The target is an (S)-ureidoglycine aminohydrolase cupin domain-containing protein from Burkholderiales.

Target sequence: MSKLIRIETQDLSRAKSGKPSRPISGNTTYLTLESFTASNDQLSSGVWEATAGSFRSNCAGYVEFCHILEGRCRVVDPDGTSHSFAAGDSFVLPEGFTGHWEVDERVKKVFFIAQTNSSGA

Starting minibinder sequence: DRRAIRRLRREIRRQLGRSRSRRARRVLRRVLKLLNQLEQALDDTRAERVKRMIRRAARQLRRDFGIDVEHVAAPVLN

All structures and binding effects described here are computed predictions, and experiments might show something different.

## Variant 1: positions 49 and 56

Changing the binder's Arg49 to Tyr and Arg56 to Trp is expected to reduce affinity sharply. In the starting design, both helix 3 arginines engage target Asp41, Arg49 by a hydrogen bond to its backbone and Arg56 by a salt bridge. The variant has no reliable placement on the target, perhaps because neutral rings cannot complement that negative charge. The starting design remains the current lead.

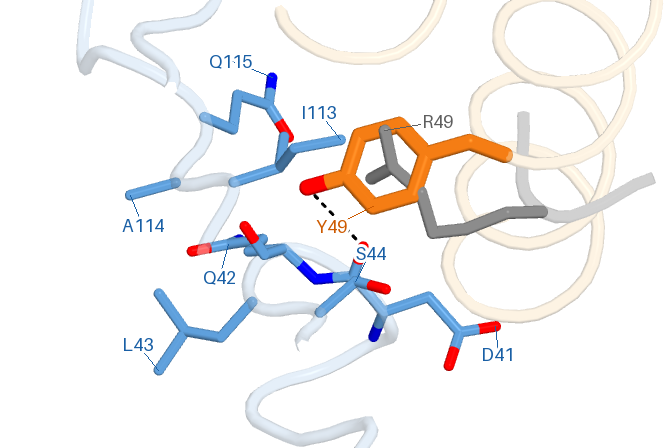
Arg49 to Tyr near target Asp41 and Gln115, with the old side chain gray, the new one orange and target residues blue. Only one of the repeated predictions is pictured each time, with dashes for its possible hydrogen bonds; the text follows the consensus of the predictions, so the two can differ.

## Variant 2: positions 46 and 52

Arg46 to Glu with Arg52 to Glu brings a large predicted loss of affinity. Binder Arg46 forms a salt bridge with target Glu64, and Arg52 with target Glu34 and Asp41. Reversing both charges probably turns attraction into repulsion, and no dependable complex emerges.

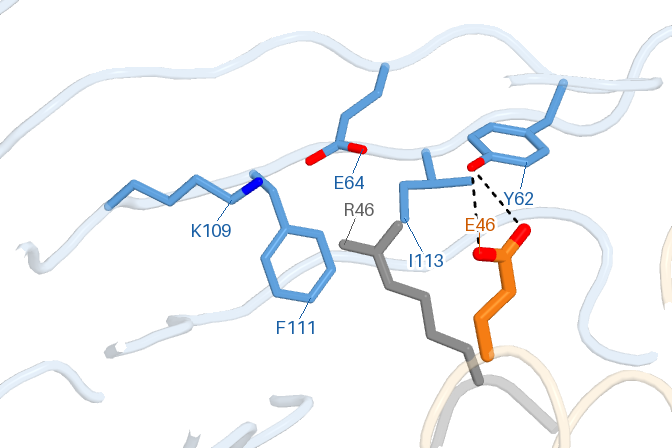
Arg46 to Glu near target Glu64, Lys109 and Ile113.

## Variant 3: positions 33 and 40

Lys33 to Arg and Gln40 to Asn are expected to leave affinity about the same, and are not kept. The hydrogen bond from binder position 33 moves from the backbone of target Thr116 to that of Ser118. The shorter Asn still bonds to target Arg22 but only rests against Asn58, losing a hydrogen bond there.

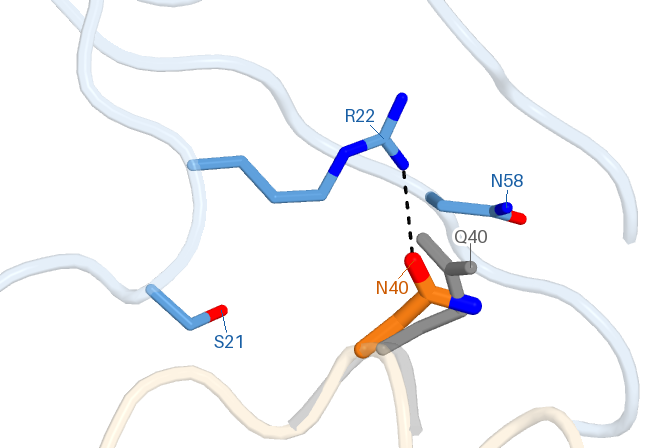
Gln40 to Asn beside target Arg22 and Asn58.

## Variant 4: positions 37, 42 and 49

Together, Gln37 to Leu, Leu42 to Met and Arg49 to Ile are expected to reduce affinity greatly. Binder Leu42 only grazes the target, but Gln37 and Arg49 both hydrogen-bond to target Gln115. Hydrocarbon side chains cannot do this, which may be why the binder's placement becomes uncertain.

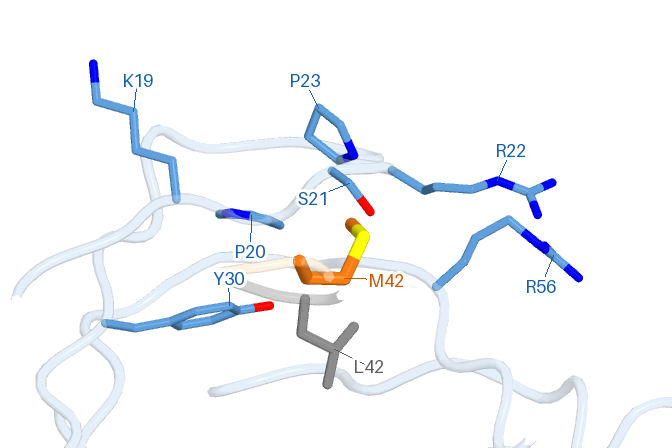
Leu42 to Met, overlaid on the earlier pose, near target Pro20, Ser21 and Tyr30.

## Variant 5: positions 33, 45 and 46

Predicted affinity falls with Lys33 to Arg, Thr45 to Ile and Arg46 to Leu. In the current lead, Thr45 lies against target Thr32 and Glu34, while Arg46 pairs with target Glu64. Two nonpolar replacements may suit these polar partners poorly, but the new complex is too uncertain to show a cause.

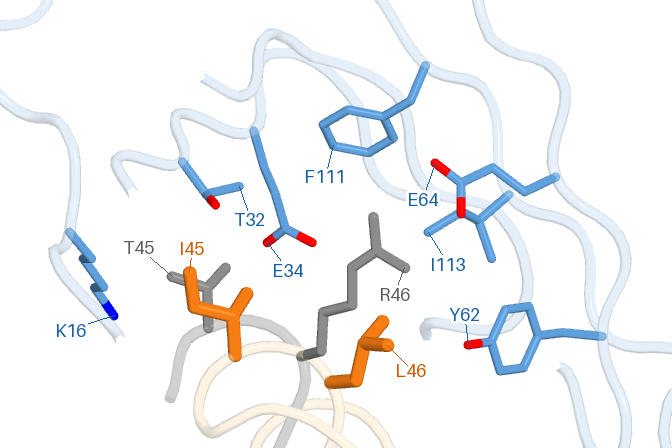
Arg46 to Leu and Thr45 to Ile near target Thr32, Glu34 and Glu64.

## Variant 6: positions 43 and 53

Asp43 to Gln with Met53 to His is expected to reduce affinity substantially. Asp43, in the binder's loop, touches target Tyr30, and binder Met53 lies across target Asp41, Gln42 and Gln115. A rigid, polar His may fit less well than flexible Met, though no trustworthy structure supports this.

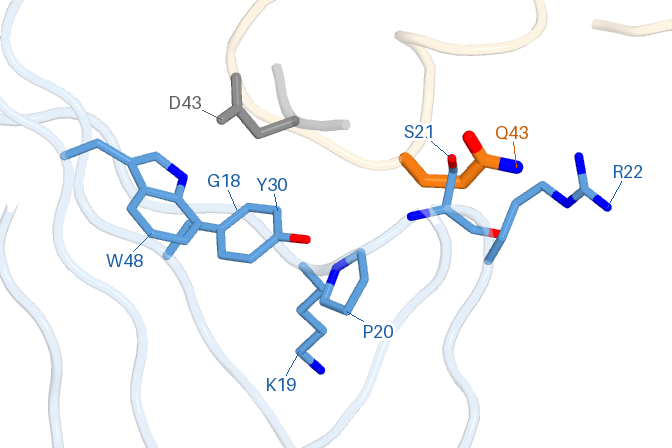
Asp43 to Gln, overlaid on the earlier pose, near target Pro20, Tyr30 and Trp48.

## Variant 7: positions 42, 44 and 45

Leu42 to Val, Asp44 to Arg and Thr45 to Asp are expected to enhance affinity greatly. Where Leu made only glancing contact, Val42 hydrogen-bonds through its backbone to target Ser21 and nestles against Ser57 and Asn58. The smaller side chain may let the two backbones meet. Binder Asp45 hydrogen-bonds to target Thr32, while Arg44 hardly reaches the target.

Nearby, binder Arg46 leaves target Glu64 and the like-charged Lys109 to bond with Ala60 and Gln115. No single change can take the credit, and all three enter the current lead.

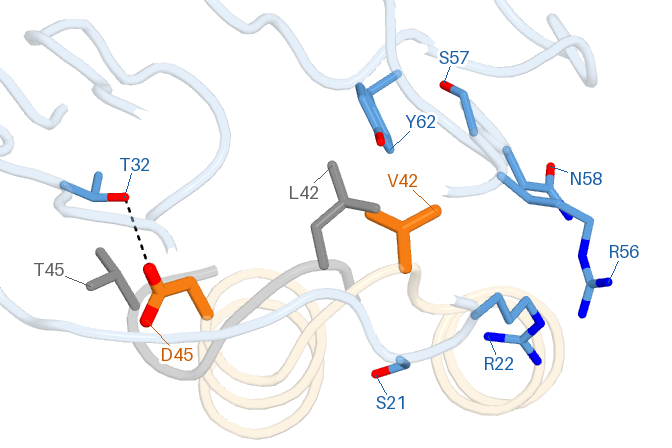
Leu42 to Val and Thr45 to Asp with target Ser21, Thr32, Ser57 and Asn58.

## Variant 8: positions 39 and 40

With Glu39 to Gly and Gln40 to Asn, expected affinity drops steeply. The binder shifts, position 40 loses its contact with target Ala60, and Val42 loses its bonds to target Ser21. Asn was tolerated in variant 3, so glycine loosening helix 2 is a plausible cause, although the neighboring loop has also changed since then.

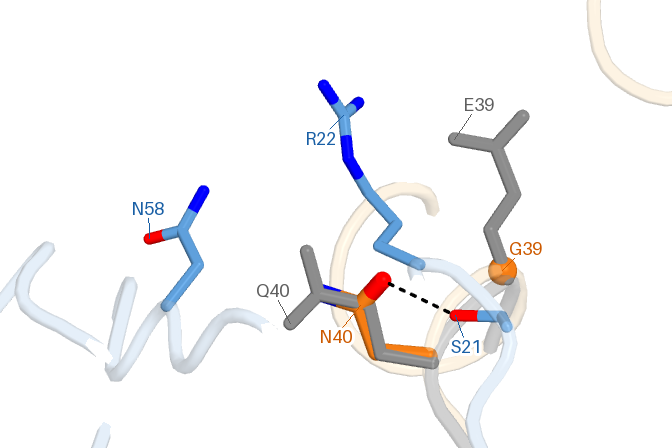
Gln40 to Asn and Glu39 to Gly near target Ser21, Arg22 and Asn58, with the old binder overlaid on the new pose.

## Variant 9: positions 33 and 36

Pairing Lys33 to Arg with Asn36 to His is expected to enhance affinity, and both join the current lead. Neither old residue holds a steady contact. Arg33 now just brushes target Asn117 and Ser118, and His36 finds no lasting partner, so the contacts do not explain the gain.

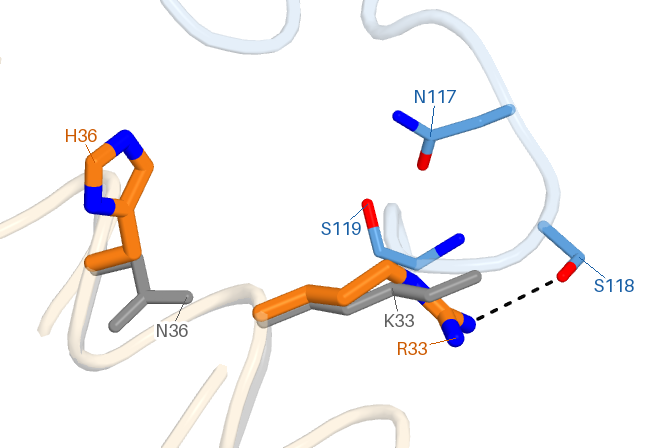
Lys33 to Arg and Asn36 to His with target Asn117, Ser118 and Ser119.

## Variant 10: positions 42, 52 and 53

Val42 to Pro, Arg52 to His and Met53 to Leu are predicted to reduce affinity severely, leaving no reliable complex. Proline lacks the backbone NH that could bond to target Ser21. His, being mostly neutral, is also unlikely to preserve the salt bridge to target Asp41, and Leu may fit differently from Met against target Gln115.

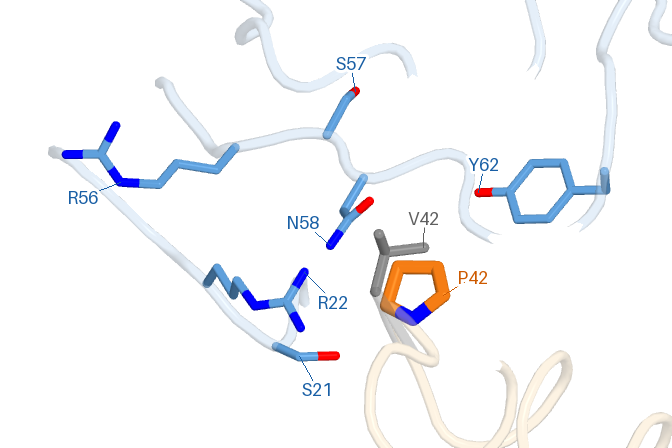
Val42 to Pro near target Ser21, Ser57 and Asn58.

## Variant 11: positions 33, 37 and 45

For Arg33 to Lys, Gln37 to Asp and Asp45 to Thr, the prediction is much lower affinity. Binder Asp37 still bonds to target Gln115 but no longer lies against Ala60 and Gly61, and binder Arg46 returns to target Glu64. Lys33 and Thr45 both gain contacts, a reminder that touching more of the target need not improve a design.

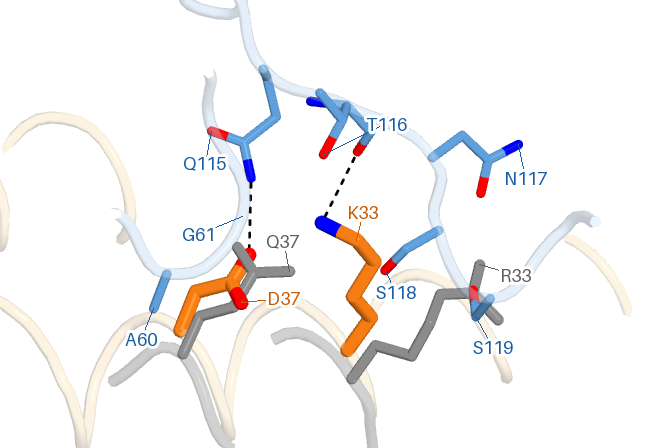
Arg33 to Lys and Gln37 to Asp near target Ala60, Gly61, Gln115 and Thr116.

## Variant 12: positions 30, 46 and 52

Combining Arg30 to Tyr, Arg46 to Met and Arg52 to Tyr is expected to reduce affinity strongly. The binder's new Tyr30 reaches target Asn117 through Ser119. However, Met46 gives up hydrogen bonds to target Ala60 and Gln115, and Tyr52 touches target Asp41 without a salt bridge. The added packing apparently cannot offset these polar losses.

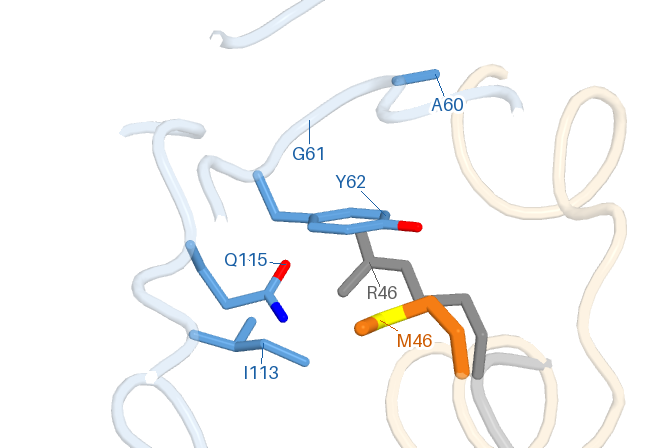
Arg46 to Met near target Ala60, Tyr62, Ile113 and Gln115.

## Variant 13: positions 46, 49 and 53

Arg46 to Leu, Arg49 to Leu and Met53 to Lys give far weaker predicted affinity and no credible placement. In the current lead, all three positions contact the target, with Arg49 forming salt bridges to target Glu34 and Asp41. Losing Arg49 is a likely contributor, as in variants 1 and 4.

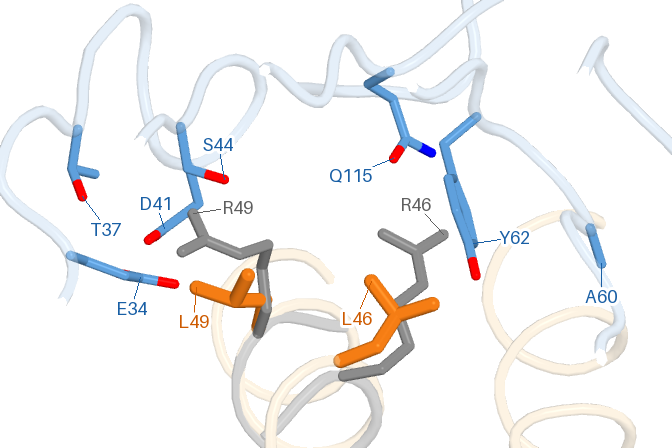
Arg49 to Leu and Arg46 to Leu, overlaid on the earlier pose, near target Glu34, Asp41 and Tyr62.

## Variant 14: positions 43 and 46

Asp43 to Met with Arg46 to Ile is expected to enhance affinity, and this variant becomes the current lead. Asp touched only target Tyr30, whereas Met reaches Pro20, Tyr30, Trp48 and Phe55, a cluster of rings suited to a flexible, nonpolar side chain. Binder Ile46 stays against target Tyr62 but gives up arginine's hydrogen bonds. The new packing may outweigh that loss, although neither change is tested alone.

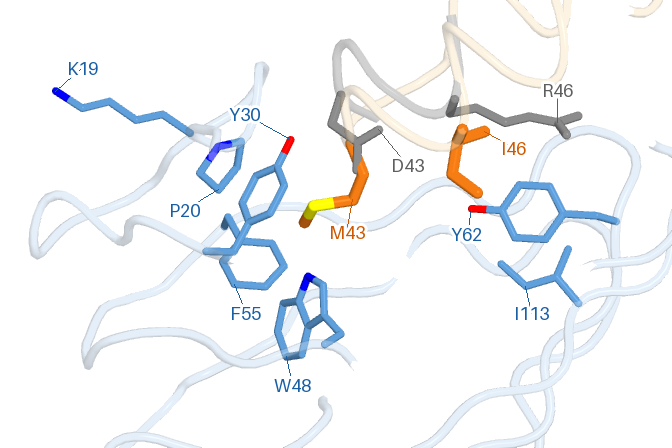
Asp43 to Met and Arg46 to Ile with target Pro20, Tyr30, Trp48, Phe55 and Tyr62.

## Variant 15: positions 33 and 44

After Arg33 to Lys and Arg44 to Ala, expected affinity is essentially unchanged, so the current lead stands. Binder position 33 trades contact with target Ser119 for a faint touch on Asn117. Position 44 bonds to target Tyr30 through its backbone, which Ala also provides.

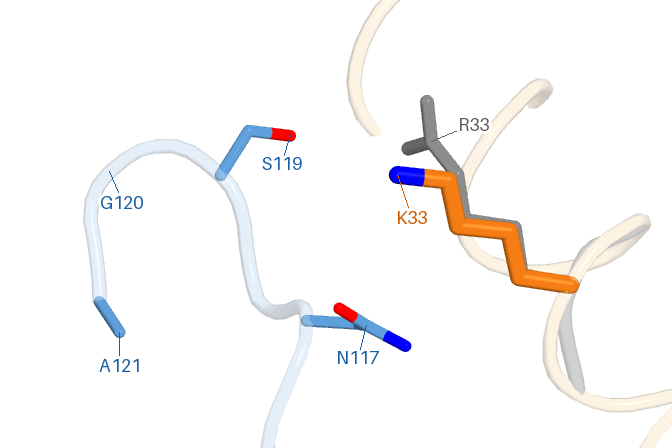
Arg33 to Lys near target Asn117 and Ser119.

## Variant 16: positions 33, 44 and 56

Arg33 to Ser, Arg44 to Val and Arg56 to Tyr are expected to reduce affinity sharply. Ser33 loses touch with the target, while Val44 keeps the backbone bond to target Tyr30. Binder Tyr56 still meets target Asn40 but cannot form the salt bridge to Asp41, plausibly the costliest loss.

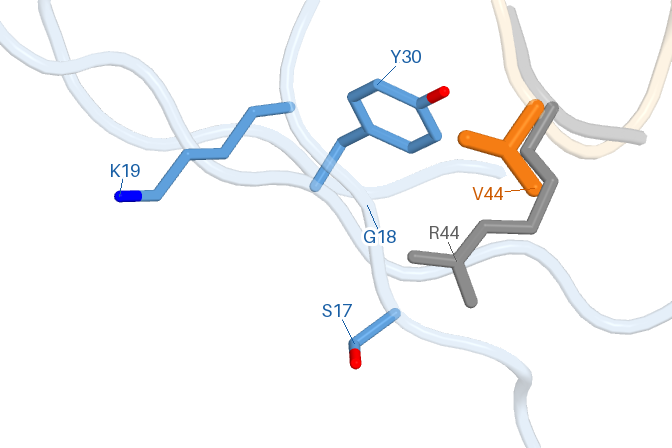
Arg44 to Val near target Ser17 and Tyr30.

## The resulting design and what the target favors

The best design overall is variant 14, with far higher predicted affinity than the start. It carries Lys33 to Arg, Asn36 to His, Leu42 to Val, Asp43 to Met, Asp44 to Arg, Thr45 to Asp and Arg46 to Ile.

Final sequence: DRRAIRRLRREIRRQLGRSRSRRARRVLRRVLRLLHQLEQAVMRDIAERVKRMIRRAARQLRRDFGIDVEHVAAPVLN

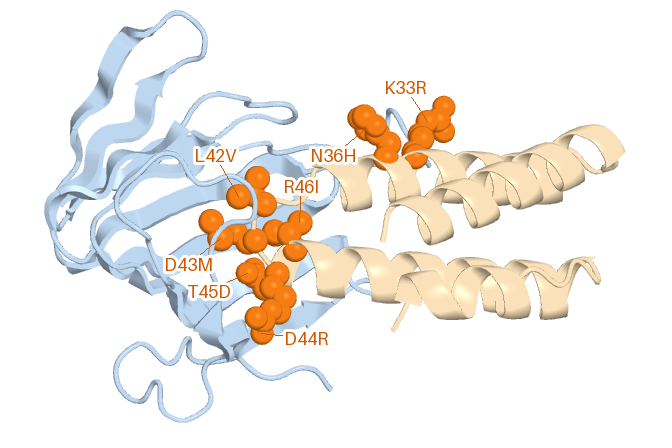
The final complex, with the target pale blue, the binder pale orange and side chains that differ from the start as orange spheres.

Because every variant combines changes, preferences at single positions are inferences. In the binder's loop, the predictions favor a compact Val42 whose backbone pairs with target Ser21, and a nonpolar Met43 against the target's aromatic cluster. On helix 2, they favor Gln37 and Gln40, whose long, neutral amides reach target Gln115 and Asn58.

On helix 3, they favor positive Arg49, Arg52 and Arg56 around target Asp41 and Glu34, with flexible Met53 alongside and Asp45 bonding to target Thr32. Binder position 44 appears to contribute mainly its backbone, and position 46 accepts Ile, at least together with Met43.

The predictions argue against Gly at binder position 39, Pro at 42, and replacing Gln37 or Met53. Above all, they favor keeping the binder's arginines at 49, 52 and 56, since every variant that removes one has much lower predicted affinity.